# Designing a minibinder against the bacterial protein YceI

Target, YceI: MIRKSAVLALVAFGLVMPSARAADTWTIDPMHTAANFSIKHMMISTVRGGFGKVSGTVEYDGKNLAKAKVDATIDASSINTNEAKRDEHLRGKDFFDTEKFPNITFKSTAIKPKGKGKFAMTGDLTMHGVTKPVTLDVDGPSQAIKDKQGNHKVGFSASGTIKRKDFGITYNSVLDGGGVALGEEVPITLDVEMSKPGDGAKSAGDGAKPAAKG

Starting binder: MSQYEKYSIEELKDFAAYYYEIGDKELFQEVMQVMIKKVGSKKKVKKILKEFLKEYAKDNDYEEYLLN

Computed backbone of the complex, before any changes:
Amino acid sequence: MIRKSAVLALVAFGLVMPSARAADTWTIDPMHTAANFSIKHMMISTVRGGFGKVSGTVEYDGKNLAKAKVDATIDASSINTNEAKRDEHLRGKDFFDTEKFPNITFKSTAIKPKGKGKFAMTGDLTMHGVTKPVTLDVDGPSQAIKDKQGNHKVGFSASGTIKRKDFGITYNSVLDGGGVALGEEVPITLDVEMSKPGDGAKSAGDGAKPAAKG
Amino acid sequence: MSQYEKYSIEELKDFAAYYYEIGDKELFQEVMQVMIKKVGSKKKVKKILKEFLKEYAKDNDYEEYLLN
Repeated sequence: MIRKSAVLALVAFGLVMPSARAADTWTIDPMHTAANFSIKHMMISTVRGGFGKVSGTVEYDGKNLAKAKVDATIDASSINTNEAKRDEHLRGKDFFDTEKFPNITFKSTAIKPKGKGKFAMTGDLTMHGVTKPVTLDVDGPSQAIKDKQGNHKVGFSASGTIKRKDFGITYNSVLDGGGVALGEEVPITLDVEMSKPGDGAKSAGDGAKPAAKG
Repeated sequence: MSQYEKYSIEELKDFAAYYYEIGDKELFQEVMQVMIKKVGSKKKVKKILKEFLKEYAKDNDYEEYLLN
């Protein structure tokens, strides 16, 4: 009952249109997409931050997420923990070294259903010049909506945990009492909004422009 | 050669449930054919899917997805 209702809602939006099922290109909306992380500091508190510039594309046919292809890029210099000196240090050679490695990229390699409307997305994460496979837990996608311009919009979320040292980010110090100043595991969350143009976006009422037929 | 041949039976069960949930009978049956190839028995695969899909379905309609 619960999962059948979700399936029926998806089918209800898809009129029977046996058109060719080429995947559409959805564009990640950097204004409404957030990539966030947290790290333990001194083993007693949590520093939270994010990246302000996330872009990319998702190839998705509007129906079968298991066949989708995700290609995302983060500008590493957009890191923001709300503390300017920390952000400068994080952009430097001890951490992201953004002058040398300006981009964090993710390219999906498999998206597998996990039941209950969830997916496991595996992909190649390149960060700090090192590429490693990671698996993210995905929830979504949302039902599509139309915006005022007639574009289709969809959201989804993803989460996982990475280890800094897997990407060569090893800066740390040892506390009195034997712990470390910075945690090794970094929980990450992504809240993604993406769009594609709709049929006849903003095309009402005016005569068709022949030059736009191309 | 099906793209689903690389997956384990447990992963293929999740694909089958997903394709049932979204109403994609063709992809459901493609997945089921791969399961039959790996298990070596249509009868066993039918049993596996019937037992697995009972919690996803109301009283009846997953049986229309199963290969004869």

Every structure and binding outcome here comes from prediction, and nothing was measured.

## 1. Y18W

The Y18W mutant was computed to bind more weakly, so the starting design remained the incumbent. Tyr18, on the binder's first helix, had hydrogen-bonded to the backbone of target Lys63 and Leu65 while resting against Asn64, Pro113 and Phe119. The mutant could not be docked reliably. Tryptophan is bulkier and lacks the hydroxyl, so it probably could not reproduce that fit.

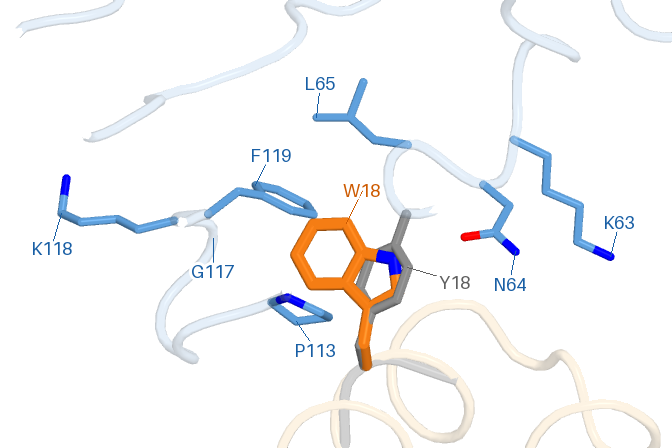
Y18W beside target Lys63, Leu65, Pro113 and Phe119, with the old side chain gray, the new one orange and target residues blue. Only one of the repeated predictions is pictured each time, with dashes for its possible hydrogen bonds; a bond that most other predictions lack is treated as absent in the text.

## 2. D14W

With D14W in place, predicted binding was far better, and this mutant became the incumbent. Asp14, also on the first helix, had lain against target Pro113 and Lys114. Tryptophan kept both and reached Gly115, its broad ring probably covering this stretch of strand better than a small carboxylate.

Elsewhere, binder Leu27 met target Lys67 and binder Tyr56 gained a backbone hydrogen bond with target Lys116. Binder Phe15 lost target Ala66, and binder Tyr19 lost its hydrogen bond and packing with target Asn64.

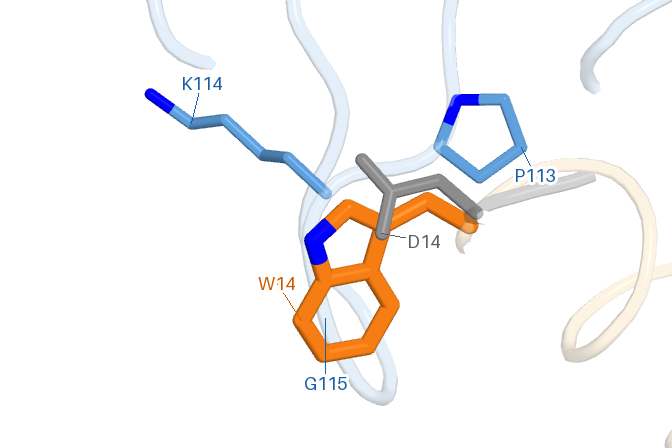
D14W with target Pro113, Lys114 and Gly115.

## 3. Y18F+I22K+D24E+Y56F

As for Y18F+I22K+D24E+Y56F, predicted binding suffered badly, and the incumbent stayed. No dependable pose emerged. Y18F removed the hydroxyl suited to bonding with the target backbone, and I22K put a positive charge where isoleucine had touched target Lys63 and Asn64. Binder Asp24 had no stable contact, while Tyr56 had leaned on target Lys116. The first two swaps looked suspect, but none was tested alone.

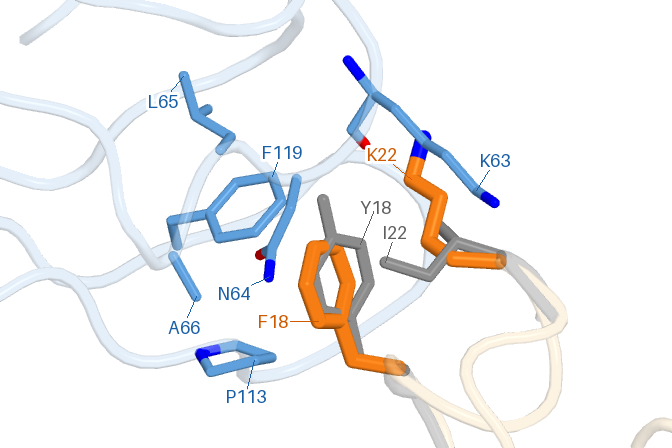
Y18F and I22K near target Lys63, Asn64, Leu65 and Pro113.

## 4. D24Y

Giving the binder D24Y brought a large predicted loss of binding, and the swap was dropped. Asp24, in the loop after the first helix, had formed a salt bridge with target Lys63 in the starting design but had no lasting partner in the incumbent. Contacts therefore did not explain why the mutant lacked a reliable pose. Losing a negative charge near a basic surface may have mattered.

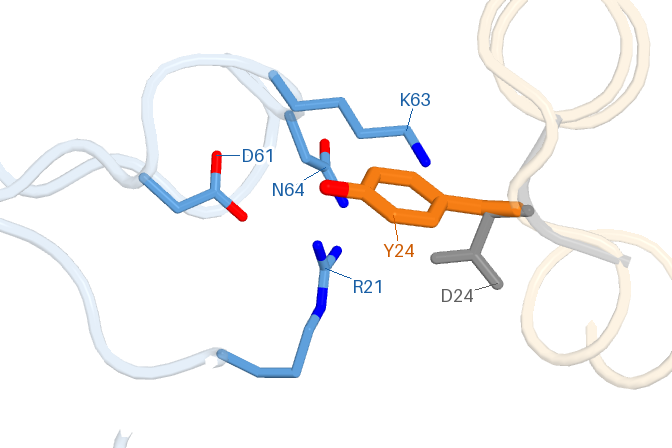
D24Y near target Arg21, Asp61, Lys63 and Asn64.

## 5. E11D

Binding was computed to be tighter for E11D, which joined Trp14 in the incumbent. Glu11, on the first helix, had made one salt bridge, to target Lys112. Aspartate kept it, packed against that lysine and added a bridge to Lys114. The shorter side chain apparently held the same charge where both lysines could reach it.

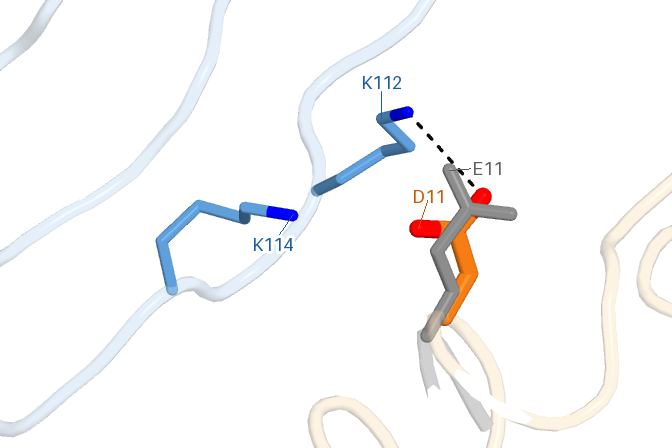
E11D with target Lys112 and Lys114.

## 6. F15L

With F15L, the binder was predicted to bind far worse, and the swap was discarded. Phe15 had sat against target Lys112 and Pro113, whereas the leucine mutant found no convincing placement. Leucine is also hydrophobic, so that property alone seemed insufficient here.

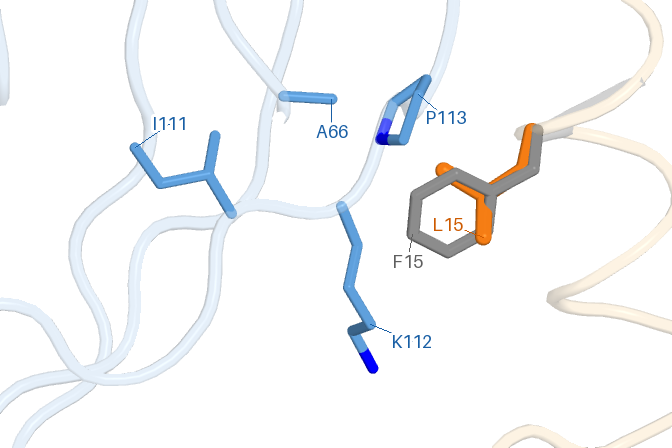
F15L near target Ala66, Ile111, Lys112 and Pro113.

## 7. Y7I

In the case of Y7I, predicted binding suffered, so tyrosine stayed. From the loop before the first helix, Tyr7 had rested on target Lys112. Isoleucine made no consistent contact, and binder Asp11 also stopped packing against that lysine. An aromatic ring can lie along a lysine's hydrocarbon stem, and this one may have steadied Lys112 for its neighbour.

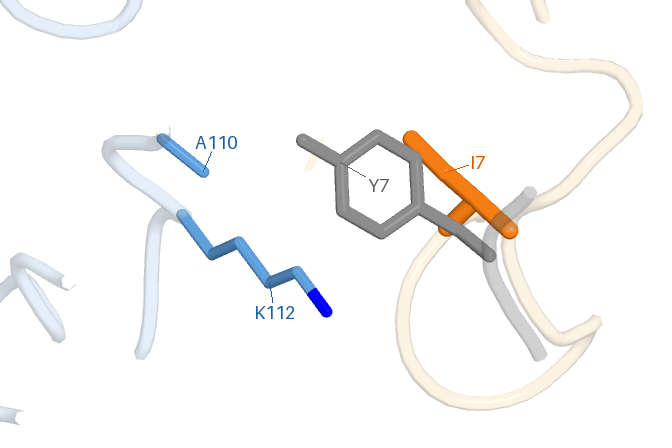
Y7I with target Ala110 and Lys112.

## 8. Y19W

Taking on Y19W cost the binder heavily in predicted binding, and the incumbent held. Tyr19, on the first helix, had only grazed target Asn64, Ala66 and Lys67, yet the mutant had no trustworthy pose. Such light contacts explained little, though the larger ring may have crowded that part of the target.

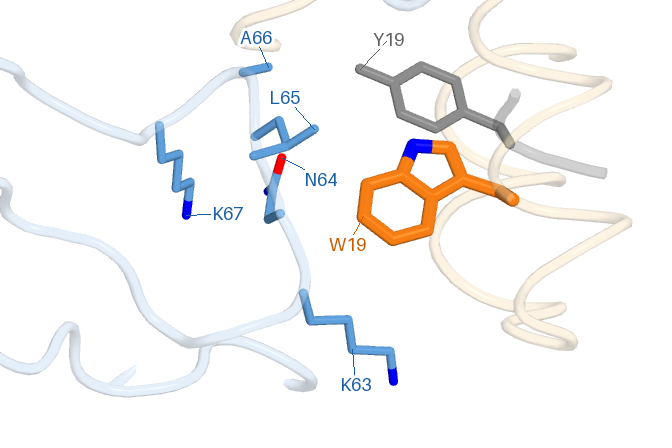
Y19W near target Asn64, Ala66 and Lys67.

## 9. E21I

Much weaker binding was computed for E21I, and it was not kept. Binder Glu21 had just brushed target Lys116, and the mutant could not be placed with confidence. That contact hardly accounted for the loss, although isoleucine did remove a negative charge near a lysine and is somewhat less favorable in a helix.

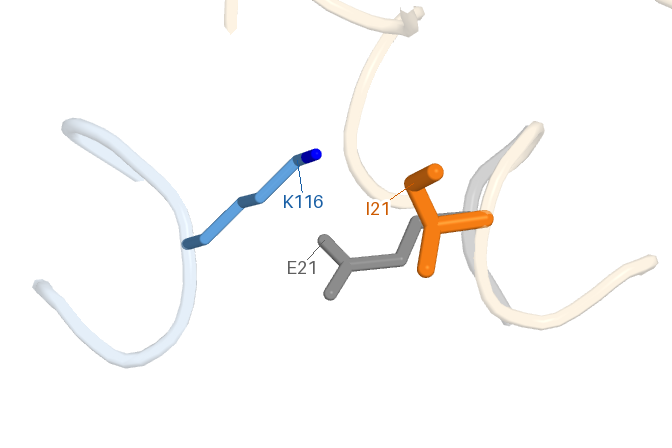
E21I near target Lys116.

## 10. K47E

With K47E in place, the binder was expected to bind about the same, leaving the incumbent unchanged. Neither residue at this third-helix position held a contact with the target, which probably explained why even a charge reversal made so little difference.

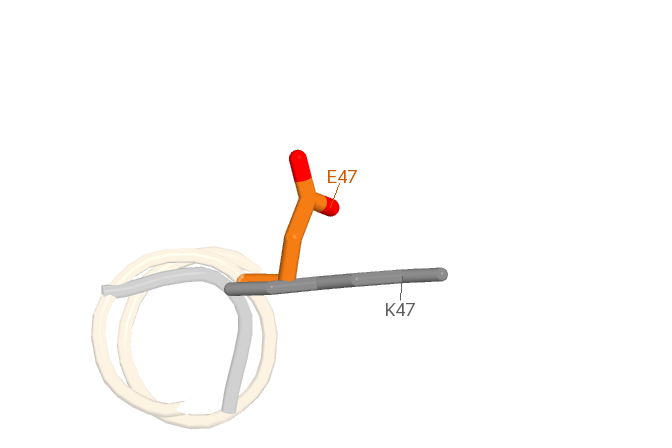
K47E, with no target residue close enough to be drawn.

## 11. K58S

As for K58S, predicted binding was essentially unaffected, and the swap was not carried forward. Lys58, on the binder's third helix, had no regular partner. Serine skimmed target Lys116, apparently too lightly to matter.

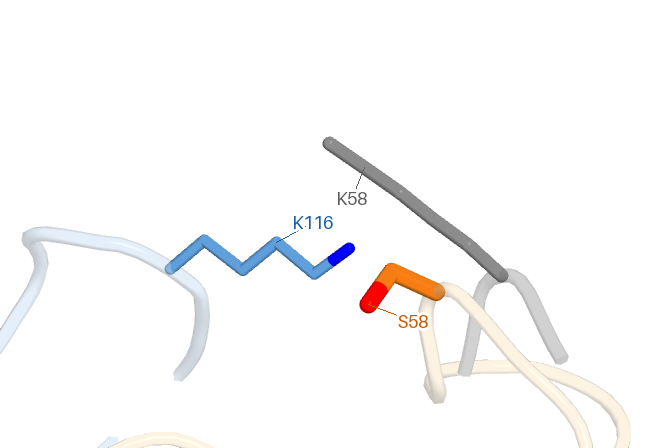
K58S with target Lys116.

## 12. Y7F+W14Y+F15W+E21G

Adopting Y7F+W14Y+F15W+E21G led to a large predicted loss of binding, so the incumbent stood. The swaps altered all three aromatics lying along target Lys112 to Gly115, and replaced the glutamate near Lys116 with glycine, which tends to destabilize helices. No reliable pose remained, and the blame could not be pinned on any one swap.

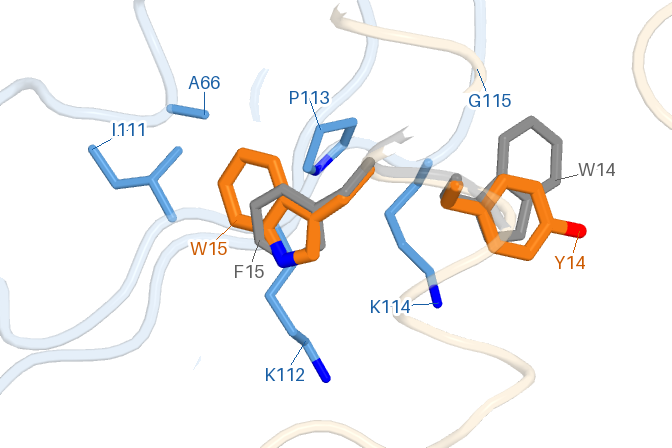
W14Y and F15W near target Lys112, Pro113, Lys114 and Gly115.

## 13. F15T

Computed binding was about unaltered for F15T, and the incumbent kept phenylalanine. Threonine retained the contact with target Pro113 but lost Lys112, while binder Tyr19 settled against target Ala66, perhaps compensating. The ring at position 15 was thus dispensable in the model, despite the leucine result.

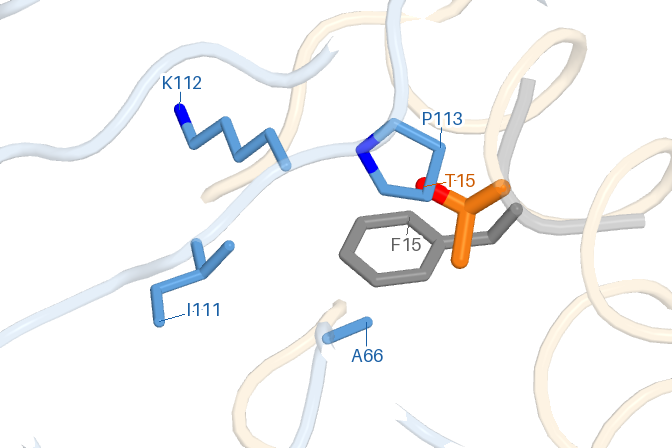
F15T with target Ala66, Lys112 and Pro113.

## 14. F15I

With F15I, predicted binding was far worse, and phenylalanine again stayed. The mutant gave no credible pose to replace the packing on target Lys112 and Pro113. Both isoleucine and the tolerated threonine branch at the beta carbon, so that feature alone was no explanation. Possibly a flat ring or a small side chain fitted where bulky aliphatic ones did not.

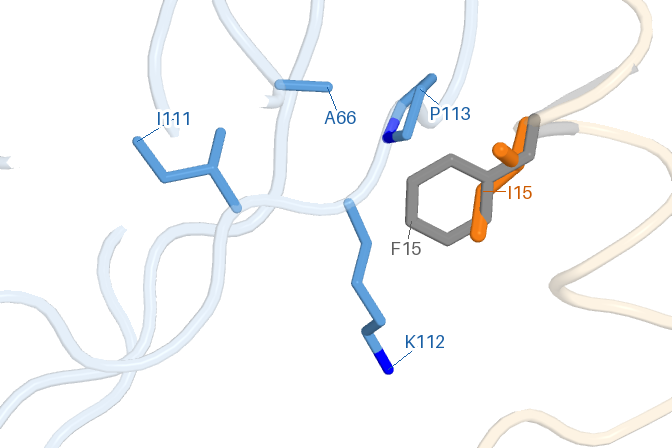
F15I near target Ala66, Lys112 and Pro113.

## 15. Y20K+M32K+K44E+Y62I

For Y20K+M32K+K44E+Y62I, predicted binding improved, and all four swaps entered the incumbent. Positions 20, 32 and 44, one on each binder helix, had no persistent target contact before or after. In the binder's terminal loop, Ile62 packed against target Lys116, which Tyr62 had not steadily engaged.

Binder Glu21 also closed on that lysine, and binder Asn60 hydrogen-bonded to its backbone and touched target Gly115. Meanwhile, binder Tyr18 lost its packing on target Asn64, and binder Tyr56 its packing on Lys116. A better grip around Lys116 was a plausible cause of the gain, but no single swap could be credited.

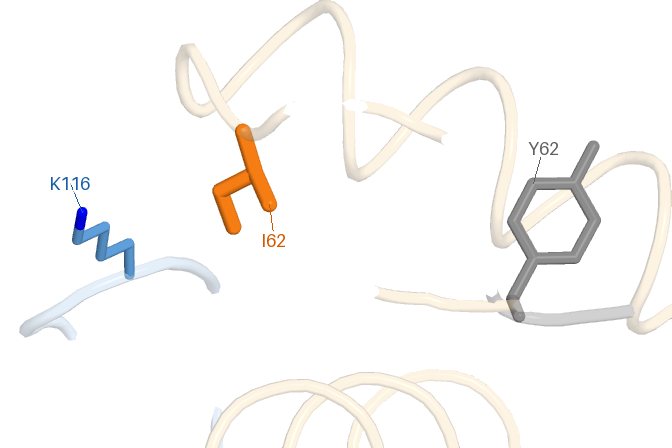
Y62I with target Lys116.

## What this target wants from a binder

The best design carried D14W, E11D and Y20K+M32K+K44E+Y62I. It had a confidently modelled interface and far better predicted binding than the start.

Final binder: MSQYEKYSIEDLKWFAAYYKEIGDKELFQEVKQVMIKKVGSKKEVKKILKEFLKEYAKDNDIEEYLLN

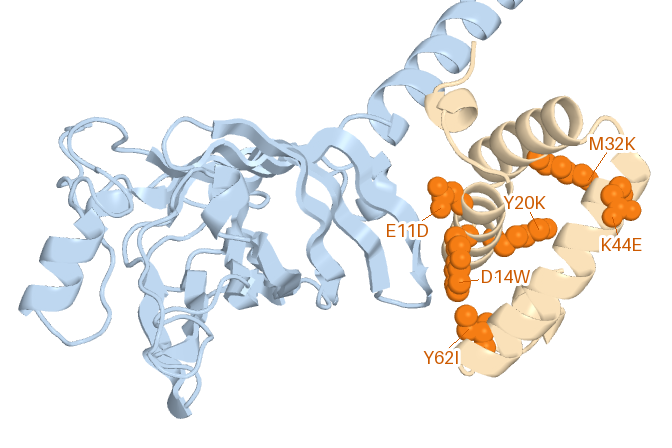
The final complex, with the target pale blue, the binder pale orange and side chains that differ from the start as orange spheres.

The predictions favor a first helix that pairs aromatics with an acid along the target's lysine-rich strand. Binder position 14 does well with tryptophan over target Pro113 to Gly115, position 11 with aspartate bridging Lys112 and Lys114, and position 7 with tyrosine against Lys112. Position 18 favors tyrosine, which packs on target Pro113 and Phe119 while bonding to the backbone of Lys63 and Leu65. Position 15 accepts phenylalanine or threonine.

Around this core, the final model has binder Tyr19 and Ile22 against target Asn64, and binder Asp24 paired with target Arg21. Binder Glu21, Asn60 and Ile62 gather around target Lys116.

The predictions argue against tryptophan at binder position 18 or 19, isoleucine at 7, and leucine or isoleucine at 15. They also disfavor trading the acid at 21 for isoleucine or the one at 24 for tyrosine, even though both acids looked marginal when those swaps were tried.